Client: This site mixes leucines and aromatic rings with acidic and basic side chains, mostly on helices. How does a nanobody cover the greasy parts while accommodating the charges? The target is a Sigma-70 family RNA polymerase sigma factor from Planctomycetota.

The target sequence is MQTHDWQVIVREYGPLVWQTAYRLLPNHADAADCFQETFLTALELSRRQQVRNLPGLLVRLATTRAIDRLRQKNRRSRSEPSDEEPQATGADPLDQLEAEDLAIQLREAIADLPAQEAKVFCLRYLSELSYRQIARELQIGISAVGVSLHRAKARLRQSLAQTTVSSEVSDEQRR

The starting nanobody is DVQLQASGGGSVQAGGSLRLSCVASQNIFSNGVMGWYRQVPGSQRERVALILLFLTQYAGSVEGRFTISRDNAKNSIYLQMNNLKPEDSAVYYCRARIGGSYWGQGTQVTVSS

Modelled complex:
């Protein structure tokens, strides 16, 4: 595939790949790394074999790399100190923290899923692929897609229900 | 930019019910946190309910009485408010967080004793 063709492909599918990466990695540097690696891997694969569904391949590659990066960050961030102050924007800080907590909790729970369950869940719920599309991209049966999705949802509900209960406001910071 | 339109407020007697609706100008539900907030005069806005995909959270004061739900086909979320109390009177706002923070215009809920 010629260099000109890939410049056009990146222009056409760049927004799709970026959105796929950013929803799991809401950090510009991490999403940019995932974006670049996705297109480089797709280019390499296109030299070895015919790509019949380029958008599907790109979404699968971006999802897989984003999950891998999310798992890496999740392990590191659990013990790493963060002294970052909230921006003094006039927004309600408690309200902001609670909304961010739910999104953070979901991404942490996705990072704890078995690999196939994480991929199936993200492709279905974040990228809105059909069961047939997921089965084709992951090279698994349609029934395996259904089983993996059922298991992923059950594990996410259990994990987030426990976190939701334990996230009740406490008074340990009172003087 | 995402635009949010909230509706469904009104006046009701204590113990009554209302259903709020919020329509988004584009499909934002696949990985955005959506929610309902409320504000009484002289106070800051407070969270009432959040939804992310199939997951929900509620403020303790409304749990069991309020239900947040979504309809992705209509780009909408809803707040079913049952067994309303005078302390539920407020301006209710919907909000979306999907990279940025977007607010709908408020809808007044008034609950009489």
């Amino acid at each position: 595939m010629q260099t000109h063709d890939w410049q056009v492909i990146v222009r056409e599918y760049g927004p799709l790949v970026w959105q796929t990466a950013y929803r799991l990695l809401p950090n510009h540097a991490d999403a940019a790394d995932c974006f670049q690696e996705t297109f480089l891997t797709a280019l390499e694969l296109s030299r070895r074999q015919q790509v019949r569904n380029l958008p599907g391949l790109l979404v699968r590659l971006a999802t897989t790399r984003a999950i891998d990066r999310l798992r890496q960050k999740n392990r590191r961030s659990r013990s790493e100190p963060s002294d970052e102050e909230p921006q003094a924007t006039g927004a309600d800080p408690l309200d902001q923290l609670e909304a961010e907590d739910l999104a953070i909790q979901l991404r942490e729970a996705i990072a704890d899923l078995p690999a196939q369950e994480a991929k199936v869940f993200c492709l279905r719920y974040l990228s809105e692929l059909s069961y047939r599309q997921i089965a084709r991209e992951l090279q698994i049966g349609i029934s395996a897609v259904g089983v993996s999705l059922h298991r992923a949802k059950a594990r996410l509900r259990q994990s987030l229900a426990q976190t939701t209960v334990s996230s009740e406001v406490s008074d340990e910071q009172r003087r | 930019d995402v635009q949010l339109q909230a509706s469904g407020g009104g006046s009701v007697q204590a113990g009554g019910s209302l259903r709020l609706s919020c329509v988004a100008s584009q499909n934002i539900f696949s990985n955005g946190v959506m929610g309902w907030y409320r504000q009484v005069p002289g106070s800051q806005r407070e969270r009432v309910a959040l939804i992310l995909l199939f997951l929900t959270q509620y403020a303790g004061s409304v749990e069991g009485r309020f239900t947040i739900s979504r309809d992705n086909a209509k780009n909408s979320i809803y707040l079913q408010m049952n067994n309303l109390k005078p302390e539920d009177s407020a301006v209710y706002y919907c909000r979306a967080r999907i990279g940025g923070s977007y607010w709908g215009q408020g809808t007044q809920v008034t609950v009489s004793s």

Consultant: It begins mainly with CDR2. Binder L52 lies against target L102 and L106, L53 against target F121 and Y125, F54 among target F121, K153, L156 and R157, and L55 against target L160. Binder R95 pairs with target D95. Numbering runs sequentially along each chain, without an antibody scheme. Every structure and binding verdict here comes from computation rather than experiment.

Client: Take that as the reference, and let any better mutant replace it. Does L52P+F54W reduce its affinity?

Consultant: Yes, predicted affinity falls sharply. The mutant has no reliable placement, so its contacts are unknown. Proline may distort CDR2 where leucine meets target L102 and L106, or tryptophan may be too bulky beside target F121.

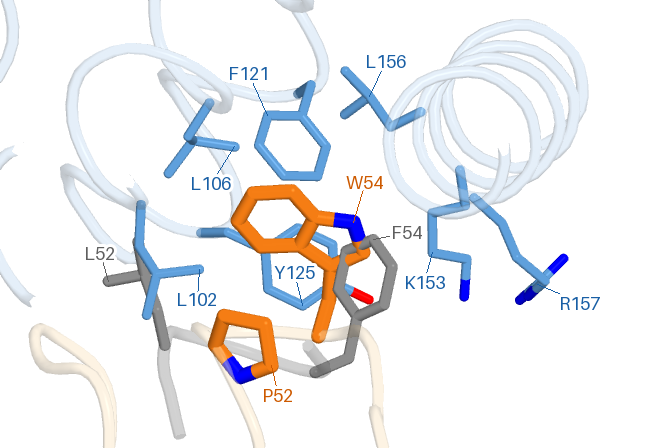
L52P+F54W near target L102, L106 and F121, with old side chains gray, new ones orange and target residues blue. Each close-up shows one of several predicted models, with close polar atoms joined by dashes; only those that persist from model to model count as bonds in the text.

Client: If the reference acquires F54Y+L55M, which way does binding move?

Consultant: Steeply downward, the prediction says, again without a dependable pose. Tyrosine brings a hydroxyl that may lack a partner near target F121 and L156, while methionine replaces the branched leucine on target L160 with a more flexible chain. Either swap could be responsible.

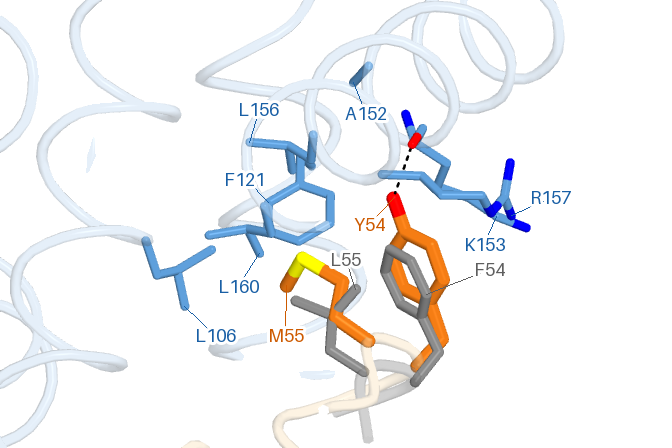
F54Y+L55M beside target F121, L156, R157 and L160.

Client: With Q57F+R97Y, would the binder hold the target more firmly?

Consultant: Yes, more firmly as modelled, and this becomes the reference. Binder F57 keeps glutamine's contact with target L102, now offering a nonpolar ring. In CDR3, R97 only grazes target A99, whereas Y97 rests on target A99 and E100 in a shifted pose. Both rings plausibly improve packing, but their contributions can't be separated.

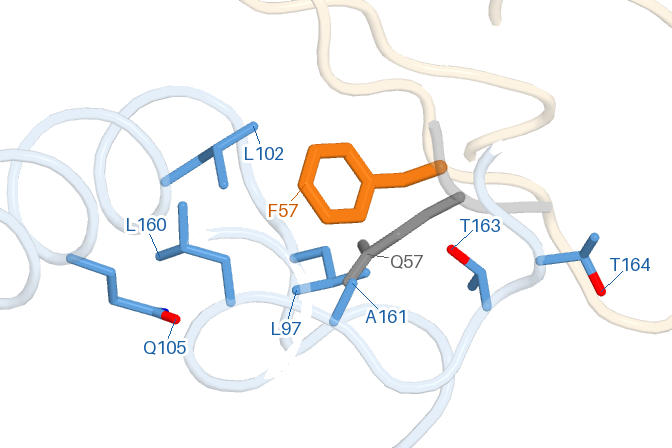
Q57F with target L102 and nearby L97, Q105 and L160.

Client: What happens to binding if we go with L50P+F54Y?

Consultant: It is predicted to get much weaker. In the reference, binder L50 touches target L102, and F54 nestles among target F121, Y125, K153, L156 and R157. The mutant can't be placed with confidence. Tyrosine at 54 comes under suspicion again, although proline could disrupt the start of CDR2 by itself.

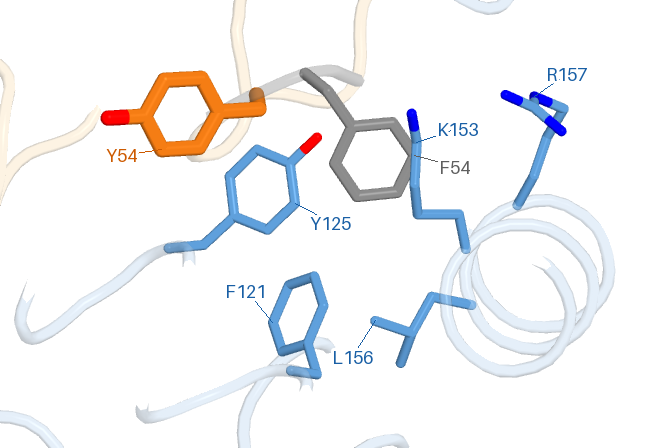
F54Y laid onto the earlier design's pose, among target F121, Y125, K153, L156 and R157.

Client: Is S30P+G32A expected to increase affinity?

Consultant: Yes, an increase is expected, and both CDR1 swaps carry forward. Binder S30 only brushes target Y125, L126 and E128, while P30 sits against target R23 and L126. The pose shifts, and binder N31 gains contact with target L126 and a hydrogen bond to the backbone of target R23. Neither glycine nor alanine at 32 makes a lasting contact. Together the swaps may stiffen the loop in a useful shape.

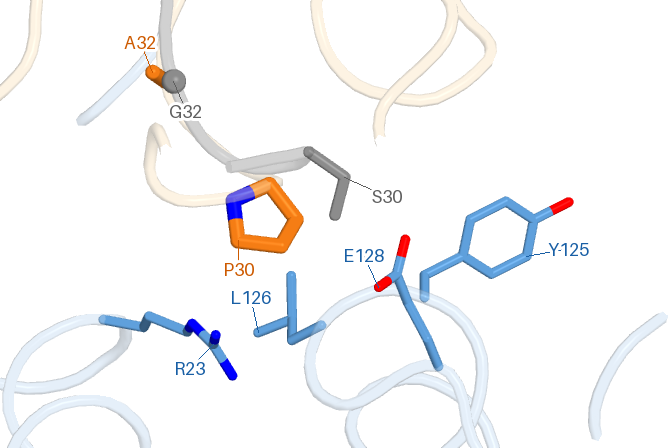
S30P+G32A near target R23, Y125, L126 and E128.

Client: Does G99N reduce the binder's affinity?

Consultant: No, it raises the predicted affinity and joins the reference. Glycine at this CDR3 position has no steady partner, whereas asparagine hydrogen-bonds to target Y22. That bond is a likely source of the gain, though the pose also moves and binder P30 loses its contact with target R23.

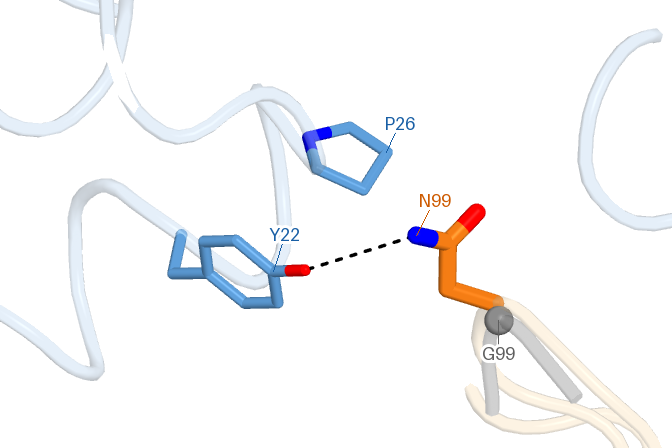
G99N beside target Y22 and P26.

Client: Suppose the reference picks up I28L+I98D+S101T. Where does binding go?

Consultant: Upward, by the prediction, so all three are kept. The contacts don't explain it. Binder positions 28 and 101 have no consistent target contact before or after, and D98 gives up isoleucine's faint touch on target R107. An effect on loop shape or overall charge is possible.

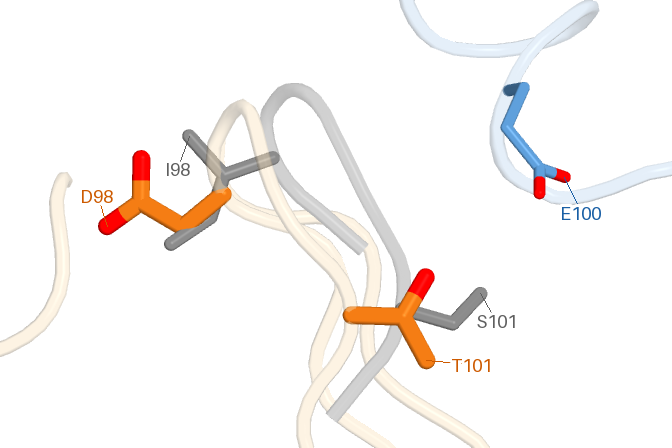
I98D+S101T with target E100.

Client: Would L53F+F54I give a firmer hold?

Consultant: No, the modelled hold is far looser, with no trustworthy pose. In the reference, binder L53 fits among target L106, F121, Y125 and L126, while F54 meets target F121, Y125, K153 and R157. The mutant still offers one aromatic and one aliphatic side chain, which suggests that this patch needs particular shapes as well as hydrophobicity.

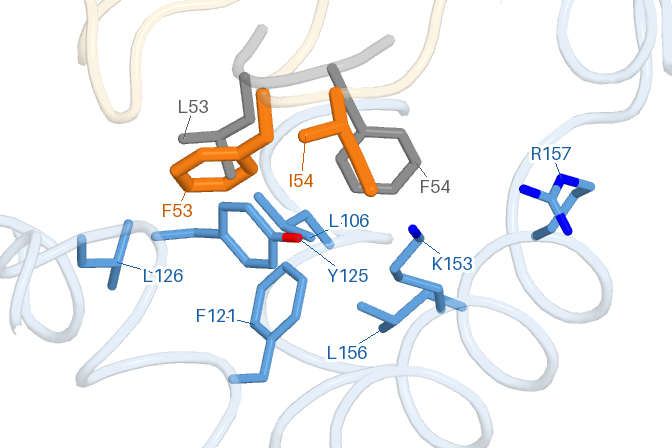
L53F+F54I among target L106, F121, Y125, L126 and R157.

Client: What does Y97L+N99H do to binding?

Consultant: Nothing really; predicted binding is roughly unchanged, and the reference stays. Binder L97 retains tyrosine's contacts with target A99 and E100 but misses A103. In the reference, binder N99 now leans on target Y22 and hydrogen-bonds to R107. Histidine instead bonds to the backbone of target Y22 and touches Y22, R23 and P26. Binder L53 also loses target Y125, so gains and losses may cancel.

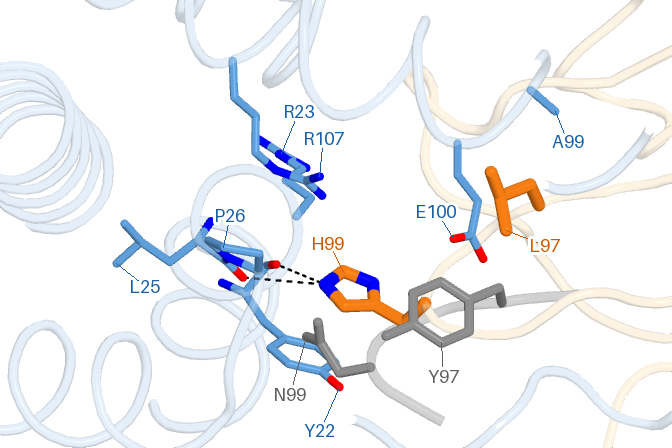
Y97L+N99H near target Y22, R23, P26, A99, E100 and R107.

Client: Should we expect L55P to increase affinity?

Consultant: No; a large decrease is expected from this swap alone. Binder L55 lies against target R157 and L160, and with proline no convincing pose emerges. Proline has less reach, lacks a backbone NH and restricts the chain, so it may both remove packing and misplace its CDR2 neighbors.

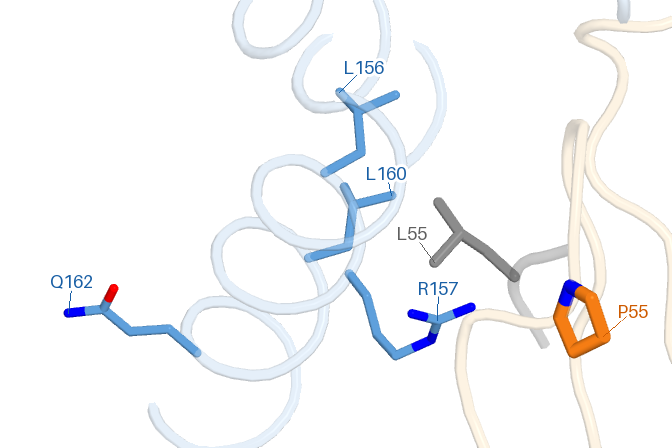
L55P beside target L156, R157 and L160.

Client: Does L50F+L55I+Y97R reduce affinity?

Consultant: Yes, computed affinity drops greatly. Binder F50 skims target L102 just as leucine does, and I55 still reaches target R157 and L160. The clearest change is at binder 97, where arginine trades tyrosine's spread over target A99, E100 and A103 for a glancing touch on E100, with no salt bridge. Binder L53 also loses target Y125. The lost packing probably matters, but no swap is isolated.

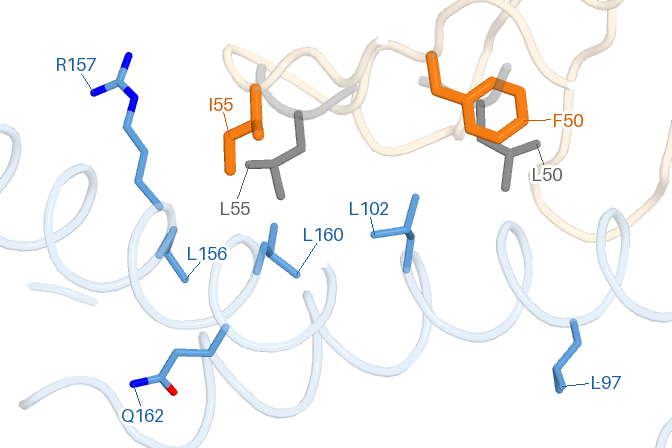
L50F+L55I near target L102, R157 and L160.

Client: If the reference takes on P30G+Y97F, which direction does binding move?

Consultant: Far downward, in the prediction. Binder P30 rests on target L126, whereas glycine only brushes target Y125 and L126. Binder F97 keeps target A99 and E100 but loses A103. The mutant with leucine at 97 loses that contact too and holds level, so I suspect a loosened CDR1, though both comparisons involve a second swap.

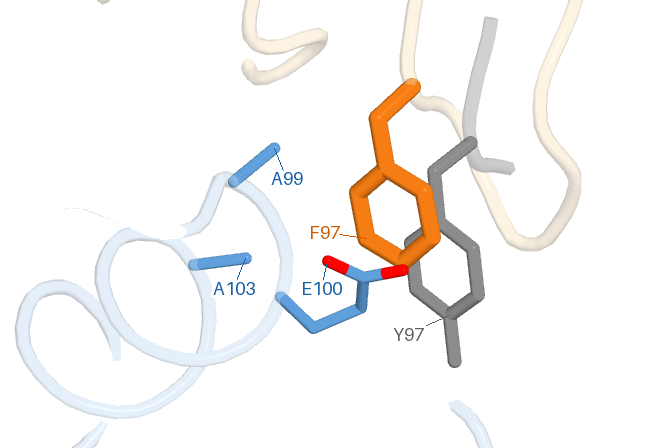
Y97F against target A99, E100 and A103.

Client: Would the binder grip more firmly with P30I+F57V?

Consultant: No, less firmly, as modelled. Binder I30 adds target R23 and E128 to proline's contact with L126, but V57 scarcely reaches target L102, which phenylalanine covers. Elsewhere, binder V33 loses target L102 and binder L53 loses target L106, while binder N31 and L50 gain packing on target R23 and L102, respectively. The salt bridge to target E98 passes from binder R47 to R95. Thinner coverage of the target's leucines may outweigh the additions.

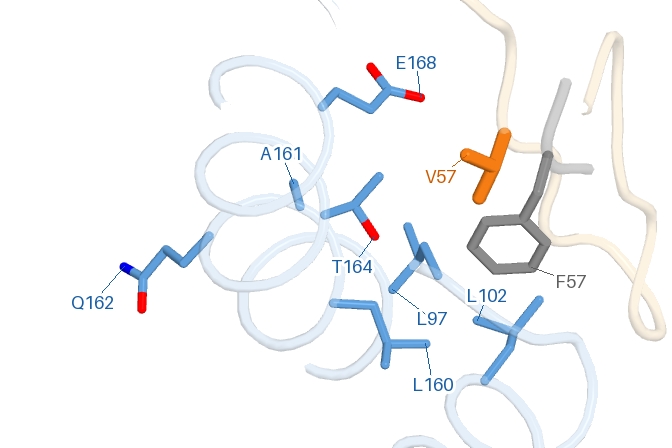
F57V with target L97, L102 and L160.

Client: What happens if we go with L50F+L53K+T101F?

Consultant: Predicted binding gets much weaker, and the binder sits differently. Lysine at 53 leaves leucine's place among target L106, F121, Y125 and L126 and forms a salt bridge with target E128. Binder 50 goes from grazing target L102 to lying against L102 and L160, and binder 101 newly meets target E98. These gains apparently can't repay the loss of leucine from a nonpolar patch, where burying a charge would be costly.

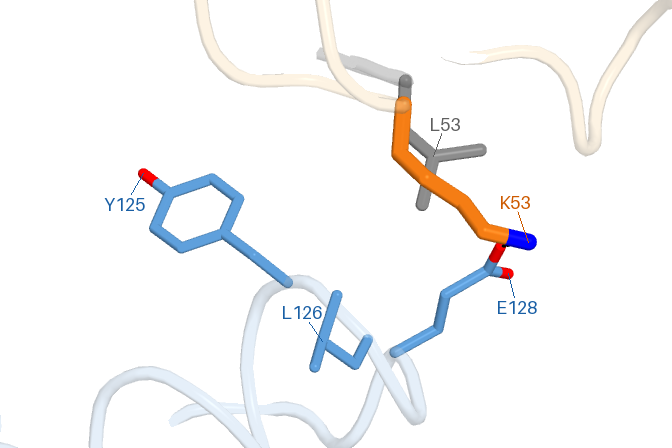
L53K near target Y125, L126 and E128, with the old binder laid onto the new pose.

Client: Is N31E+Y97E expected to raise affinity?

Consultant: No; a steep decrease is expected. Binder E31 keeps target L126 and trades asparagine's backbone hydrogen bond at target R23 for a salt bridge to that residue. Binder E97 still touches target A99 and E100, but loses A103 and puts its negative charge beside that of E100, a likely repulsion. As the pose shifts, binder F29 loses target Y22 and R23, binder P30 moves from target L126 to E128, and binder R47 picks up target L94.

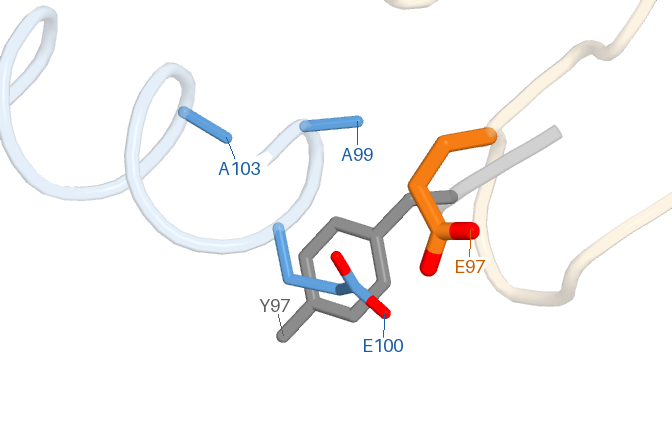
Y97E beside target A99, E100 and A103.

Client: Which design comes out best overall?

Consultant: The reference carrying I28L+S30P+G32A+Q57F+R97Y+I98D+G99N+S101T. It is predicted to bind far better than the start, with a confidently modelled interface.

Its sequence is DVQLQASGGGSVQAGGSLRLSCVASQNLFPNAVMGWYRQVPGSQRERVALILLFLTFYAGSVEGRFTISRDNAKNSIYLQMNNLKPEDSAVYYCRAYDNGTYWGQGTQVTVSS

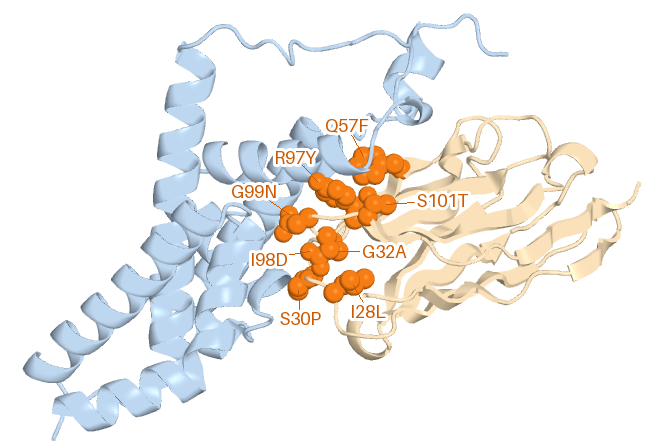
The whole final complex, with the target pale blue, the binder pale orange and side chains that differ from the start as orange spheres.

Client: So what does this target want from a binder?

Consultant: The predictions favor a hydrophobic CDR2, with L52, L53, F54, L55 and F57 covering target L102, L106, F121, Y125 and L160. In CDR1, they favor F29's ring on target Q19, Y22 and R23, a rigid P30 on target L126, N31's amide bonded to the backbone of target R23, and a compact V33 by target L102. CDR3 fares best with an uncharged side chain such as tyrosine at 97, across target A99 and E100, and a hydrogen-bonding one at 99, near target Y22. Framework R47 supplies a positive charge for target E98.

They disfavor proline in CDR2, most clearly at 55. With less certainty, because those swaps come in combinations, they also argue against replacing binder F54, shrinking 57, placing glycine at 30, or putting a charge at 53 or 97.